# Fitting a minibinder to the strands of a BsuPI domain

An exposed patch of β-strands poses an awkward chemical problem: backbone groups need hydrogen-bond partners, while neighboring side chains mix greasy surfaces with charges that prefer water. On this target, a bacterial intracellular proteinase inhibitor BsuPI domain-containing protein, isoleucines and a leucine lie among lysines, an aspartate and neutral polar residues.

Target sequence: MIKILPFLMLLIGQTHEGIDFKANKDVVSSKESVCFTIINKSEETVQLPSPHPWYIVDKEGKIIYSPMSIQVIVDLKPNTIKQWCWDQKDGSEVYVKPGQYEVKTHIYISKKKYEMRVEFEIKGE

Starting binder, 66 residues: MPSFENFLGYILVVEYQPDEPKKFRVVLAKKIDDDGIYEMETLGSFDDEEEALEFAKEYVKKLENQ

Predicted complex (target, then binder):
Amino acid sequence: MIKILPFLMLLIGQTHEGIDFKANKDVVSSKESVCFTIINKSEETVQLPSPHPWYIVDKEGKIIYSPMSIQVIVDLKPNTIKQWCWDQKDGSEVYVKPGQYEVKTHIYISKKKYEMRVEFEIKGE
Amino acid sequence: MPSFENFLGYILVVEYQPDEPKKFRVVLAKKIDDDGIYEMETLGSFDDEEEALEFAKEYVKKLENQ
Repeated sequence: MIKILPFLMLLIGQTHEGIDFKANKDVVSSKESVCFTIINKSEETVQLPSPHPWYIVDKEGKIIYSPMSIQVIVDLKPNTIKQWCWDQKDGSEVYVKPGQYEVKTHIYISKKKYEMRVEFEIKGE
Repeated sequence: MPSFENFLGYILVVEYQPDEPKKFRVVLAKKIDDDGIYEMETLGSFDDEEEALEFAKEYVKKLENQ
């Protein structure tokens, strides 16, 4: 009996209708840029806590990469998107191994925090 | 789930709309600032994803030629 909540566990973090966080590709090749996008189709302004609020974790939840970023709020107005790309290098500038990964971030709407995540796979050659 | 493609400095977004007669909507995103923010413009709705992408690519090519 393992099928009751798995997708809901991934979505149970606070979400907001009309805001999506997606990867350009669910599966990428080794060393291929991994790009992901916040889409604001809501009537609200989304606030990002920094220009690079995202980070990469592996399947065990270990943080693999967290970009350095200045502490400047970035507004994402209705009907806009923001995209970022990761080069598959960890905090030591070493390419990560093939496998399952997740990009995580959080946003604010009217001072409420919403956490978002997207899974993707890096294929071996 | 939307799909994304970078094309000639634009982002092409194709969205599935299950409650509409034409299931695929293509949106053009144009960069509006140096912070990597893009503004979306809906270009149209189509019966399949490949048709939507082809239309958007031709639309962008015409913009770049004017």

Every structure and effect on binding described here was computed, and none was measured. Each variant was built from the running best and compared with it. Residues belong to the binder unless marked as the target's.

## Variant 1

Asn6→Ile in the first strand and Ile37→Arg in the fourth were together expected to reduce affinity sharply. Asn6 had hydrogen-bonded to target Gln83, and Ile37 had rested against target Leu76, Thr80 and Lys82. The variant had no reliable placement, but isoleucine cannot make that side-chain bond, and arginine may have repelled the lysine.

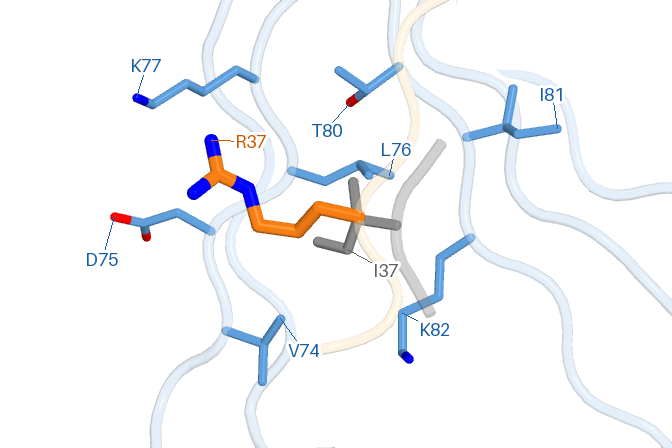
Ile37→Arg laid onto the earlier pose near target Leu76, Thr80 and Lys82, with the old side chain gray, the new one orange and target residues blue. In every panel, a dashed line is a polar contact in that particular model; some don't hold up in repeat predictions, and the text doesn't count them.

## Variant 2

Pro2→Gln, in the first strand, and Met40→Ala, in the fourth, were expected to hurt. Pro2 had touched target Lys22, while Met40 had covered target Ile39 and Asn79 through Ile81. Both mutations removed nonpolar surface, though an uncertain pose left the cause open.

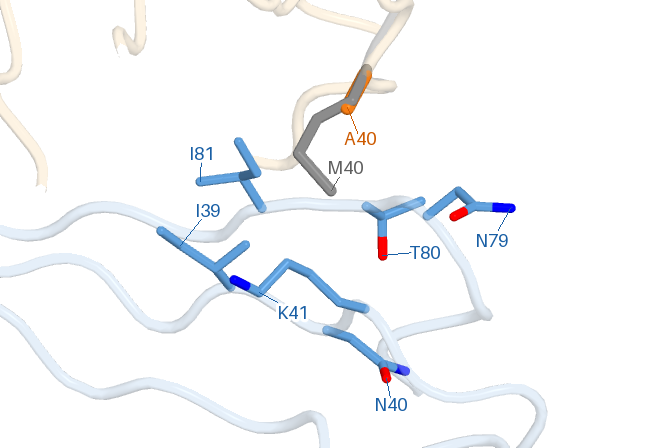
Met40→Ala beside target Ile39, Asn79, Thr80 and Ile81.

## Variant 3

With Phe4→Val and Asp35→Glu, affinity was expected to rise, and this became the running best. In the first strand, phenylalanine had spanned target Lys22, Asn24, Thr37 and Ile39; valine kept only Asn24. Loop residue 35 retained its backbone-mediated bond to target Lys82. Gly36 gained a backbone hydrogen bond with target Gln83, and Arg25 no longer crowded the like-charged target Lys41, suggesting a better-seated binder.

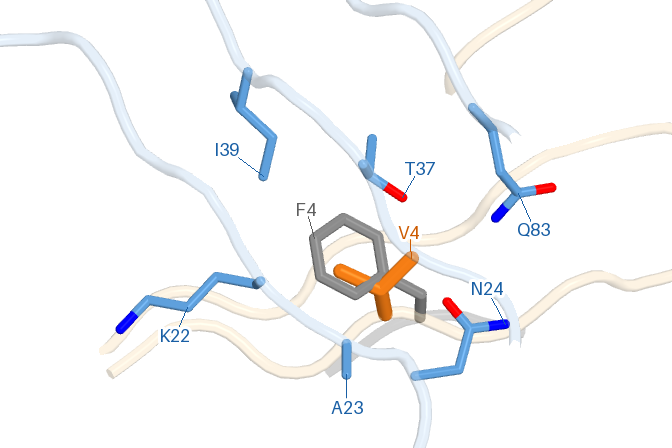
Phe4→Val among target Lys22, Asn24, Thr37 and Ile39.

## Variant 4

Val4→Gln, Ile11→Phe and Ile37→Asn were expected to hurt badly. Nonpolar contacts with target Asn24 and Leu76 were offered amides instead, and second-strand Ile11, against target Gln83, became a bulky ring. No dependable pose emerged to separate these effects.

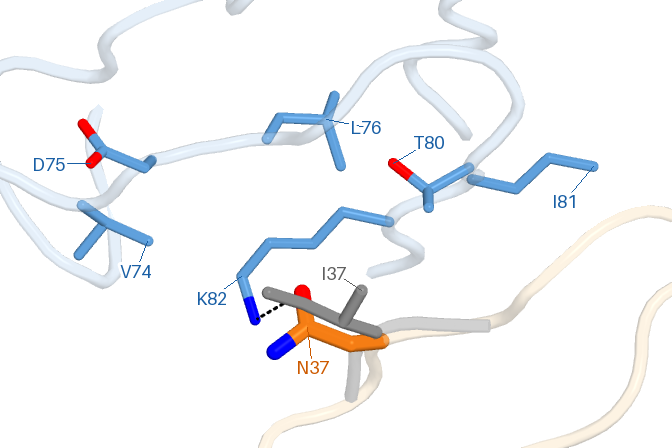
Ile37→Asn near target Leu76, Thr80 and Lys82.

## Variant 5

A large drop in affinity was expected from Val4→Ile, Ile37→Asp and Met40→Ala. Ile4 added contact with target Lys22, and Asp37 formed a salt bridge with target Lys82 while leaving Leu76 and Thr80. Ala40 kept its backbone pairing with target Asn79 but nestled only against Ile81. Glu15 also approached target Asp20, and Arg25 target Lys41, so repulsion may have compounded the thinner packing.

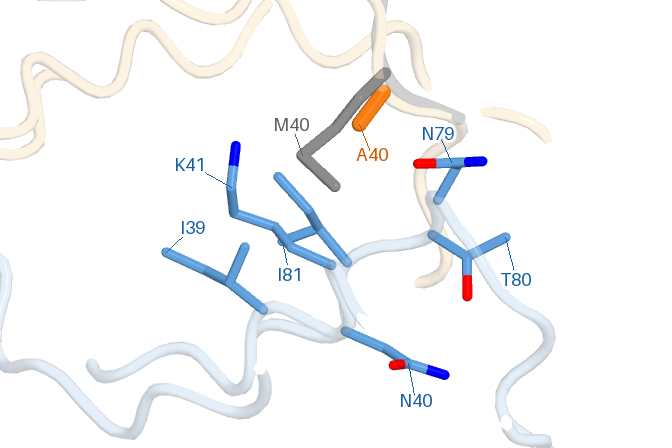
Met40→Ala near target Ile39, Lys41, Asn79 and Ile81.

## Variant 6

Ile11→Ser with Glu39→Tyr was expected to reduce affinity greatly. Serine offered less surface to target Gln83, while tyrosine enlarged a fourth-strand residue that had only grazed target Asn79 and Thr80. The binder's placement was too uncertain to blame either.

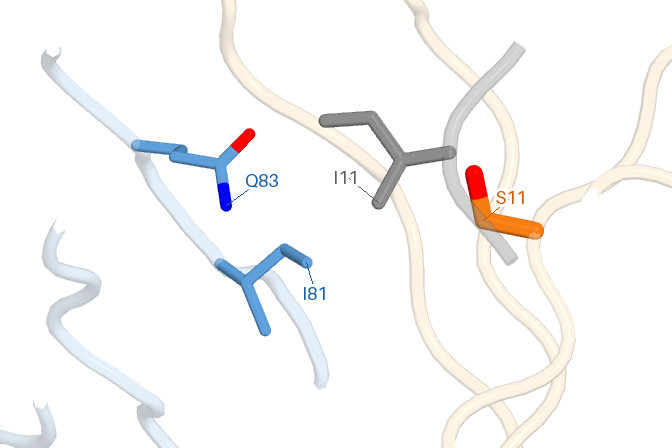
Ile11→Ser facing target Ile81 and Gln83.

## Variant 7

The combination of Pro2→Ile, Tyr10→Gln and Met40→Ala was expected to hurt severely, and gave no trustworthy pose. Pro2 and Met40 had both touched the target. Second-strand Tyr10 had no lasting contact, so any effect there was probably indirect.

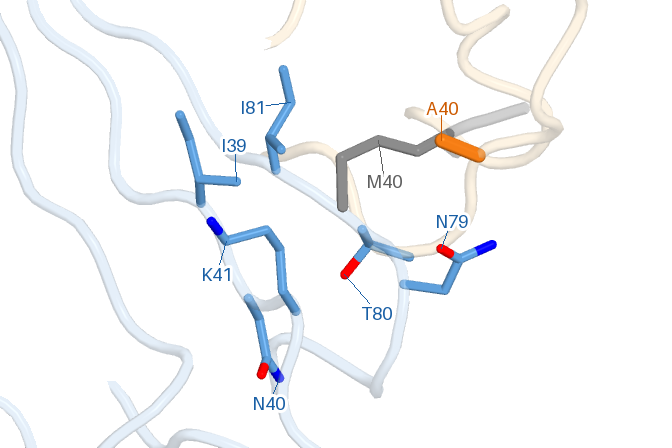
Met40→Ala overlaid on the earlier pose, near target Ile39, Asn79 and Ile81.

## Variant 8

For Glu5→Tyr, Asn6→Arg and Ile11→Leu, the expectation was much lower affinity. Leu11 still met target Gln83, but Arg6 merely brushed it, losing asparagine's hydrogen bond, a plausible cost. Tyr5 gave up a faint contact with target Asn24. Elsewhere, Ile37 slipped off target Lys82, and Arg25 again neared target Lys41.

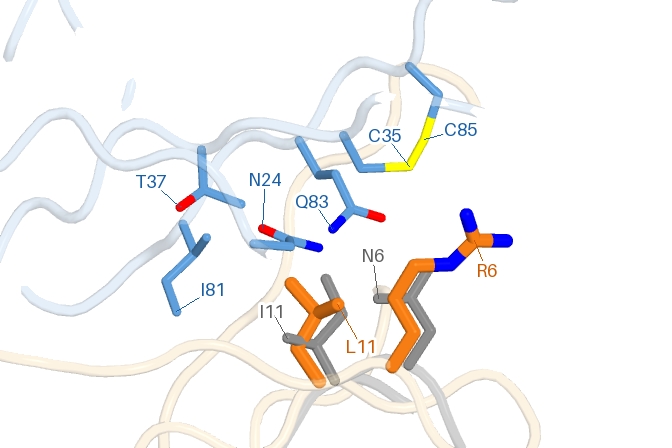
Asn6→Arg and Ile11→Leu near target Asn24, Ile81 and Gln83.

## Variant 9

Ile32→Val and Tyr38→Glu were expected to reduce affinity. Loop position 32 stayed clear of the target, and position 38 kept its backbone bond with target Ile81. However, Gly36 lost its bond to target Gln83, and Ile37 and Met40 lost contact with target Lys82 and Thr80, respectively. Glutamate favors strands less than tyrosine does, which may have loosened this stretch.

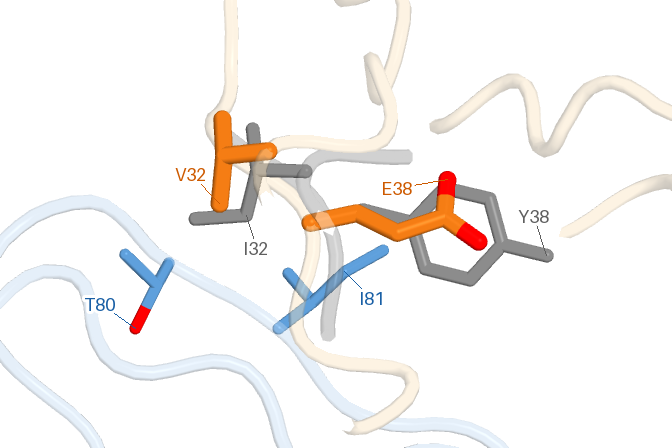
Tyr38→Glu and Ile32→Val, with target Thr80 and Ile81.

## Variant 10

Pro2→Ile, Asn6→Phe and Met40→Ala were expected to do substantial harm. Phenylalanine could not reproduce Asn6's hydrogen bond to target Gln83, and alanine lacked methionine's reach, but without a credible pose these remained possible reasons only.

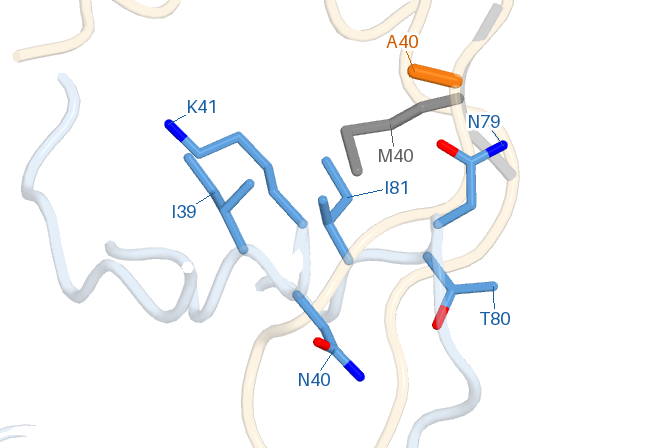
Met40→Ala superimposed on the earlier pose, beside target Ile39, Lys41 and Ile81.

## Variant 11

After Ile11→Glu and Glu15→Ile, both in the second strand, affinity was expected to fall steeply. The pair put a charge where isoleucine had met target Gln83 and removed the acid that formed a salt bridge with target Lys41. Either could have contributed; the new pose was unresolved.

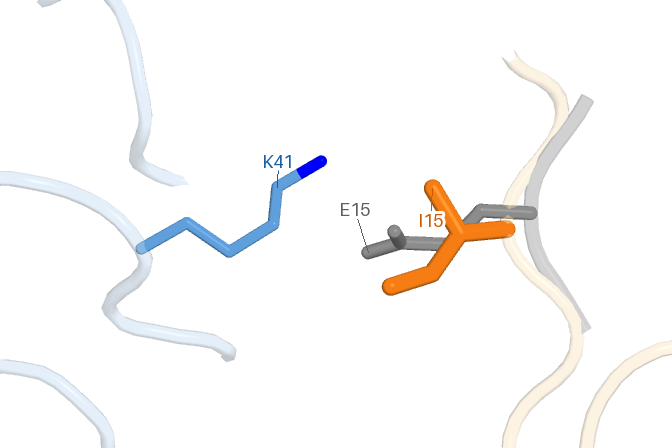
Glu15→Ile placed on the earlier pose beside target Lys41.

## Variant 12

Glu5→Arg, Val14→Thr and Asp48→Thr were expected to help, and were carried forward. Position 5 still only skimmed target Asn24, while second-strand position 14 and loop position 48 made no stable target contact. Pro2 newly reached target Ile39, but the contacts explained little of the gain.

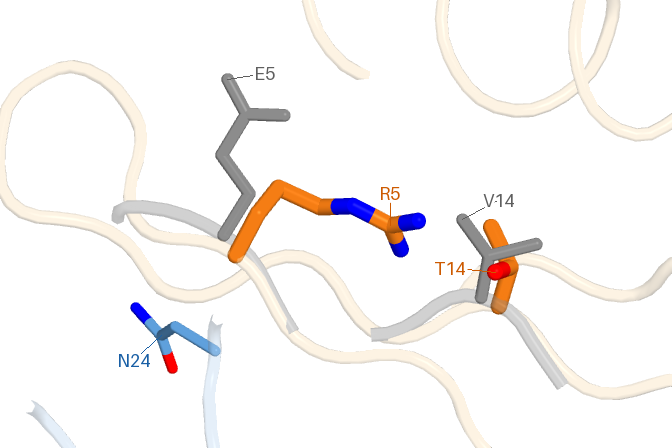
Glu5→Arg and Val14→Thr, with target Asn24.

## Variant 13

Pro2→Val and Val27→Ile were expected to enhance affinity, giving a new running best. Val2 retained proline's contacts with target Asp20 and Lys22 but lost Ile39. In the third strand, the longer Ile27 just reached target Lys41. Such modest shifts left the improvement largely unexplained.

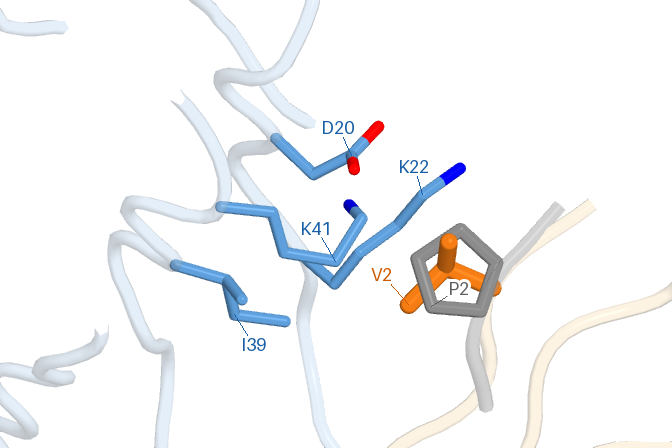
Pro2→Val near target Asp20, Lys22, Ile39 and Lys41.

## Variant 14

Met40→Ala, paired with Leu63→Ile in the helix, was expected to hurt considerably. Position 63 stayed off the interface. Ala40 preserved backbone pairing but gave up packing against target Ile39, Lys41, Asn79 and Thr80, and Ile11 lost target Ile81. These losses, with nothing gained in return, probably mattered.

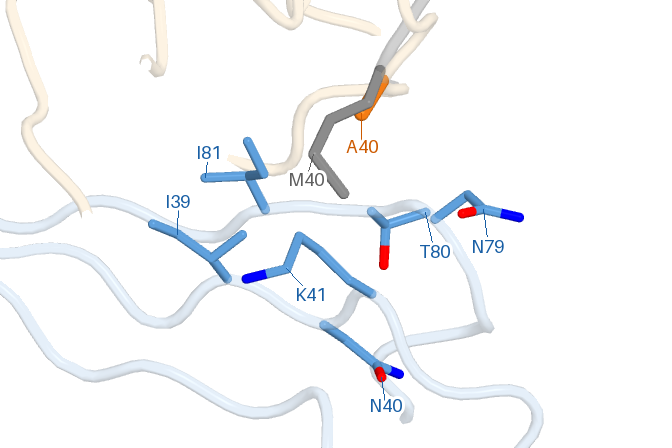
Met40→Ala among target Ile39, Lys41, Asn79 and Thr80.

## Variant 15

Met1→Asp and Met40→Ala were expected to lower affinity markedly. At the binder's tip, previously free of steady contact, Asp1 only grazed target Lys22. That apparently could not offset the same losses around Ala40 and Ile11 seen in variant 14.

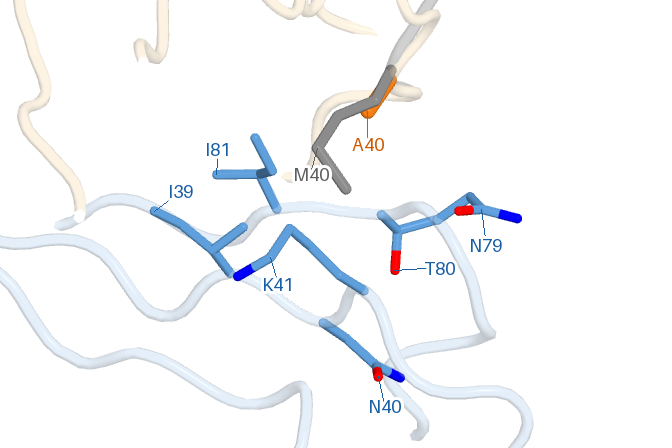
Met40→Ala opposite target Ile39, Asn79 and Ile81.

## Variant 16

Ala29→Gly, Ile37→Asp and Met40→Ala were expected to enhance affinity, and the variant became the running best. Third-strand Gly29 largely withdrew from target Ile81. Asp37 kept isoleucine's contact with target Lys82 and added a salt bridge. Ala40 retained backbone pairing and this time sat against target Asn79 as well as Ile81, while Ile27 settled against target Lys41.

Glycine may have made room for this fit. Yet variant 5, which shared Asp37 and Ala40, differed at several other positions, so no single mutation could take the credit.

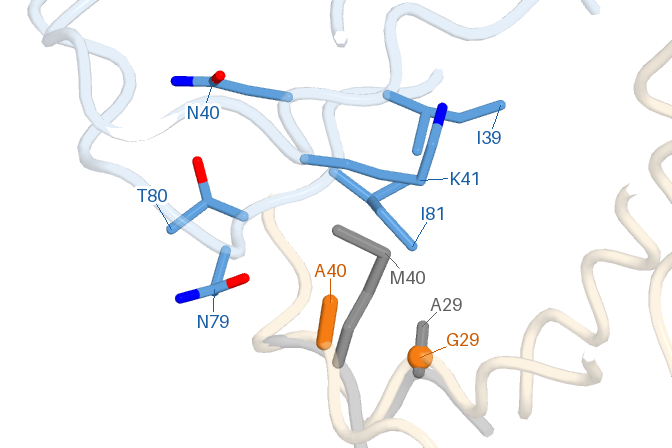
Met40→Ala and Ala29→Gly near target Lys41, Asn79 and Ile81.

## Variant 17

Val4→Ile, Arg5→Glu and Glu35→Asp were expected to hurt. Ile4 added target Asn24 and Ile39 to valine's contacts with Lys22 and Thr37. Glu5 lost a light touch on target Asn24, and Asp35 kept the bond to target Lys82. Ile11 came away from target Ile81, hinting that extra bulk at position 4 disturbed nearby packing.

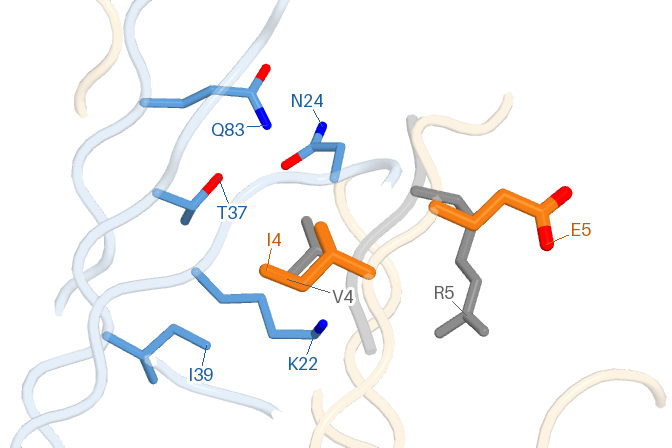
Val4→Ile and Arg5→Glu near target Lys22, Asn24, Thr37 and Ile39.

## What this target wants

Variant 16 was the best overall, with a confidently modelled interface and far better predicted binding than the start.

Final binder: MVSVRNFLGYILVTEYQPDEPKKFRVILGKKIDDEGDYEAETLGSFDTEEEALEFAKEYVKKLENQ

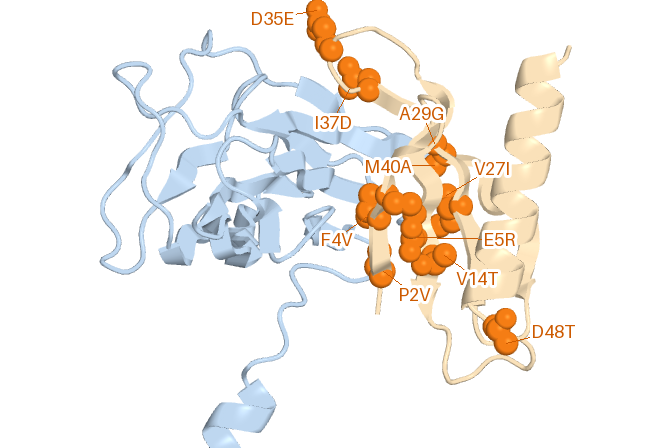
The final complex, with the target pale blue, the binder pale orange and side chains that differ from the start as orange spheres.

The predictions favored backbone pairing of Gly36, Tyr38 and Ala40 with target Gln83, Ile81 and Asn79. Around that spine, they favored compact valines at positions 2 and 4 by target Lys22, Asn6's amide bonding to target Asn24 and Gln83, and aliphatic side chains at 11 and 13 against target Ile81 and Ile39. Glu15 and Ile27 flanked target Lys41, while Glu35 and the acidic Asp37 engaged target Lys82.

Alanine at 40 was favored only alongside both Gly29 and Asp37; otherwise designs with methionine fared better. The predictions argued against replacing Asn6 or Ile11, enlarging Val4, and bringing like charges together. Because mutations always came in groups, these preferences apply most safely to the combinations tried.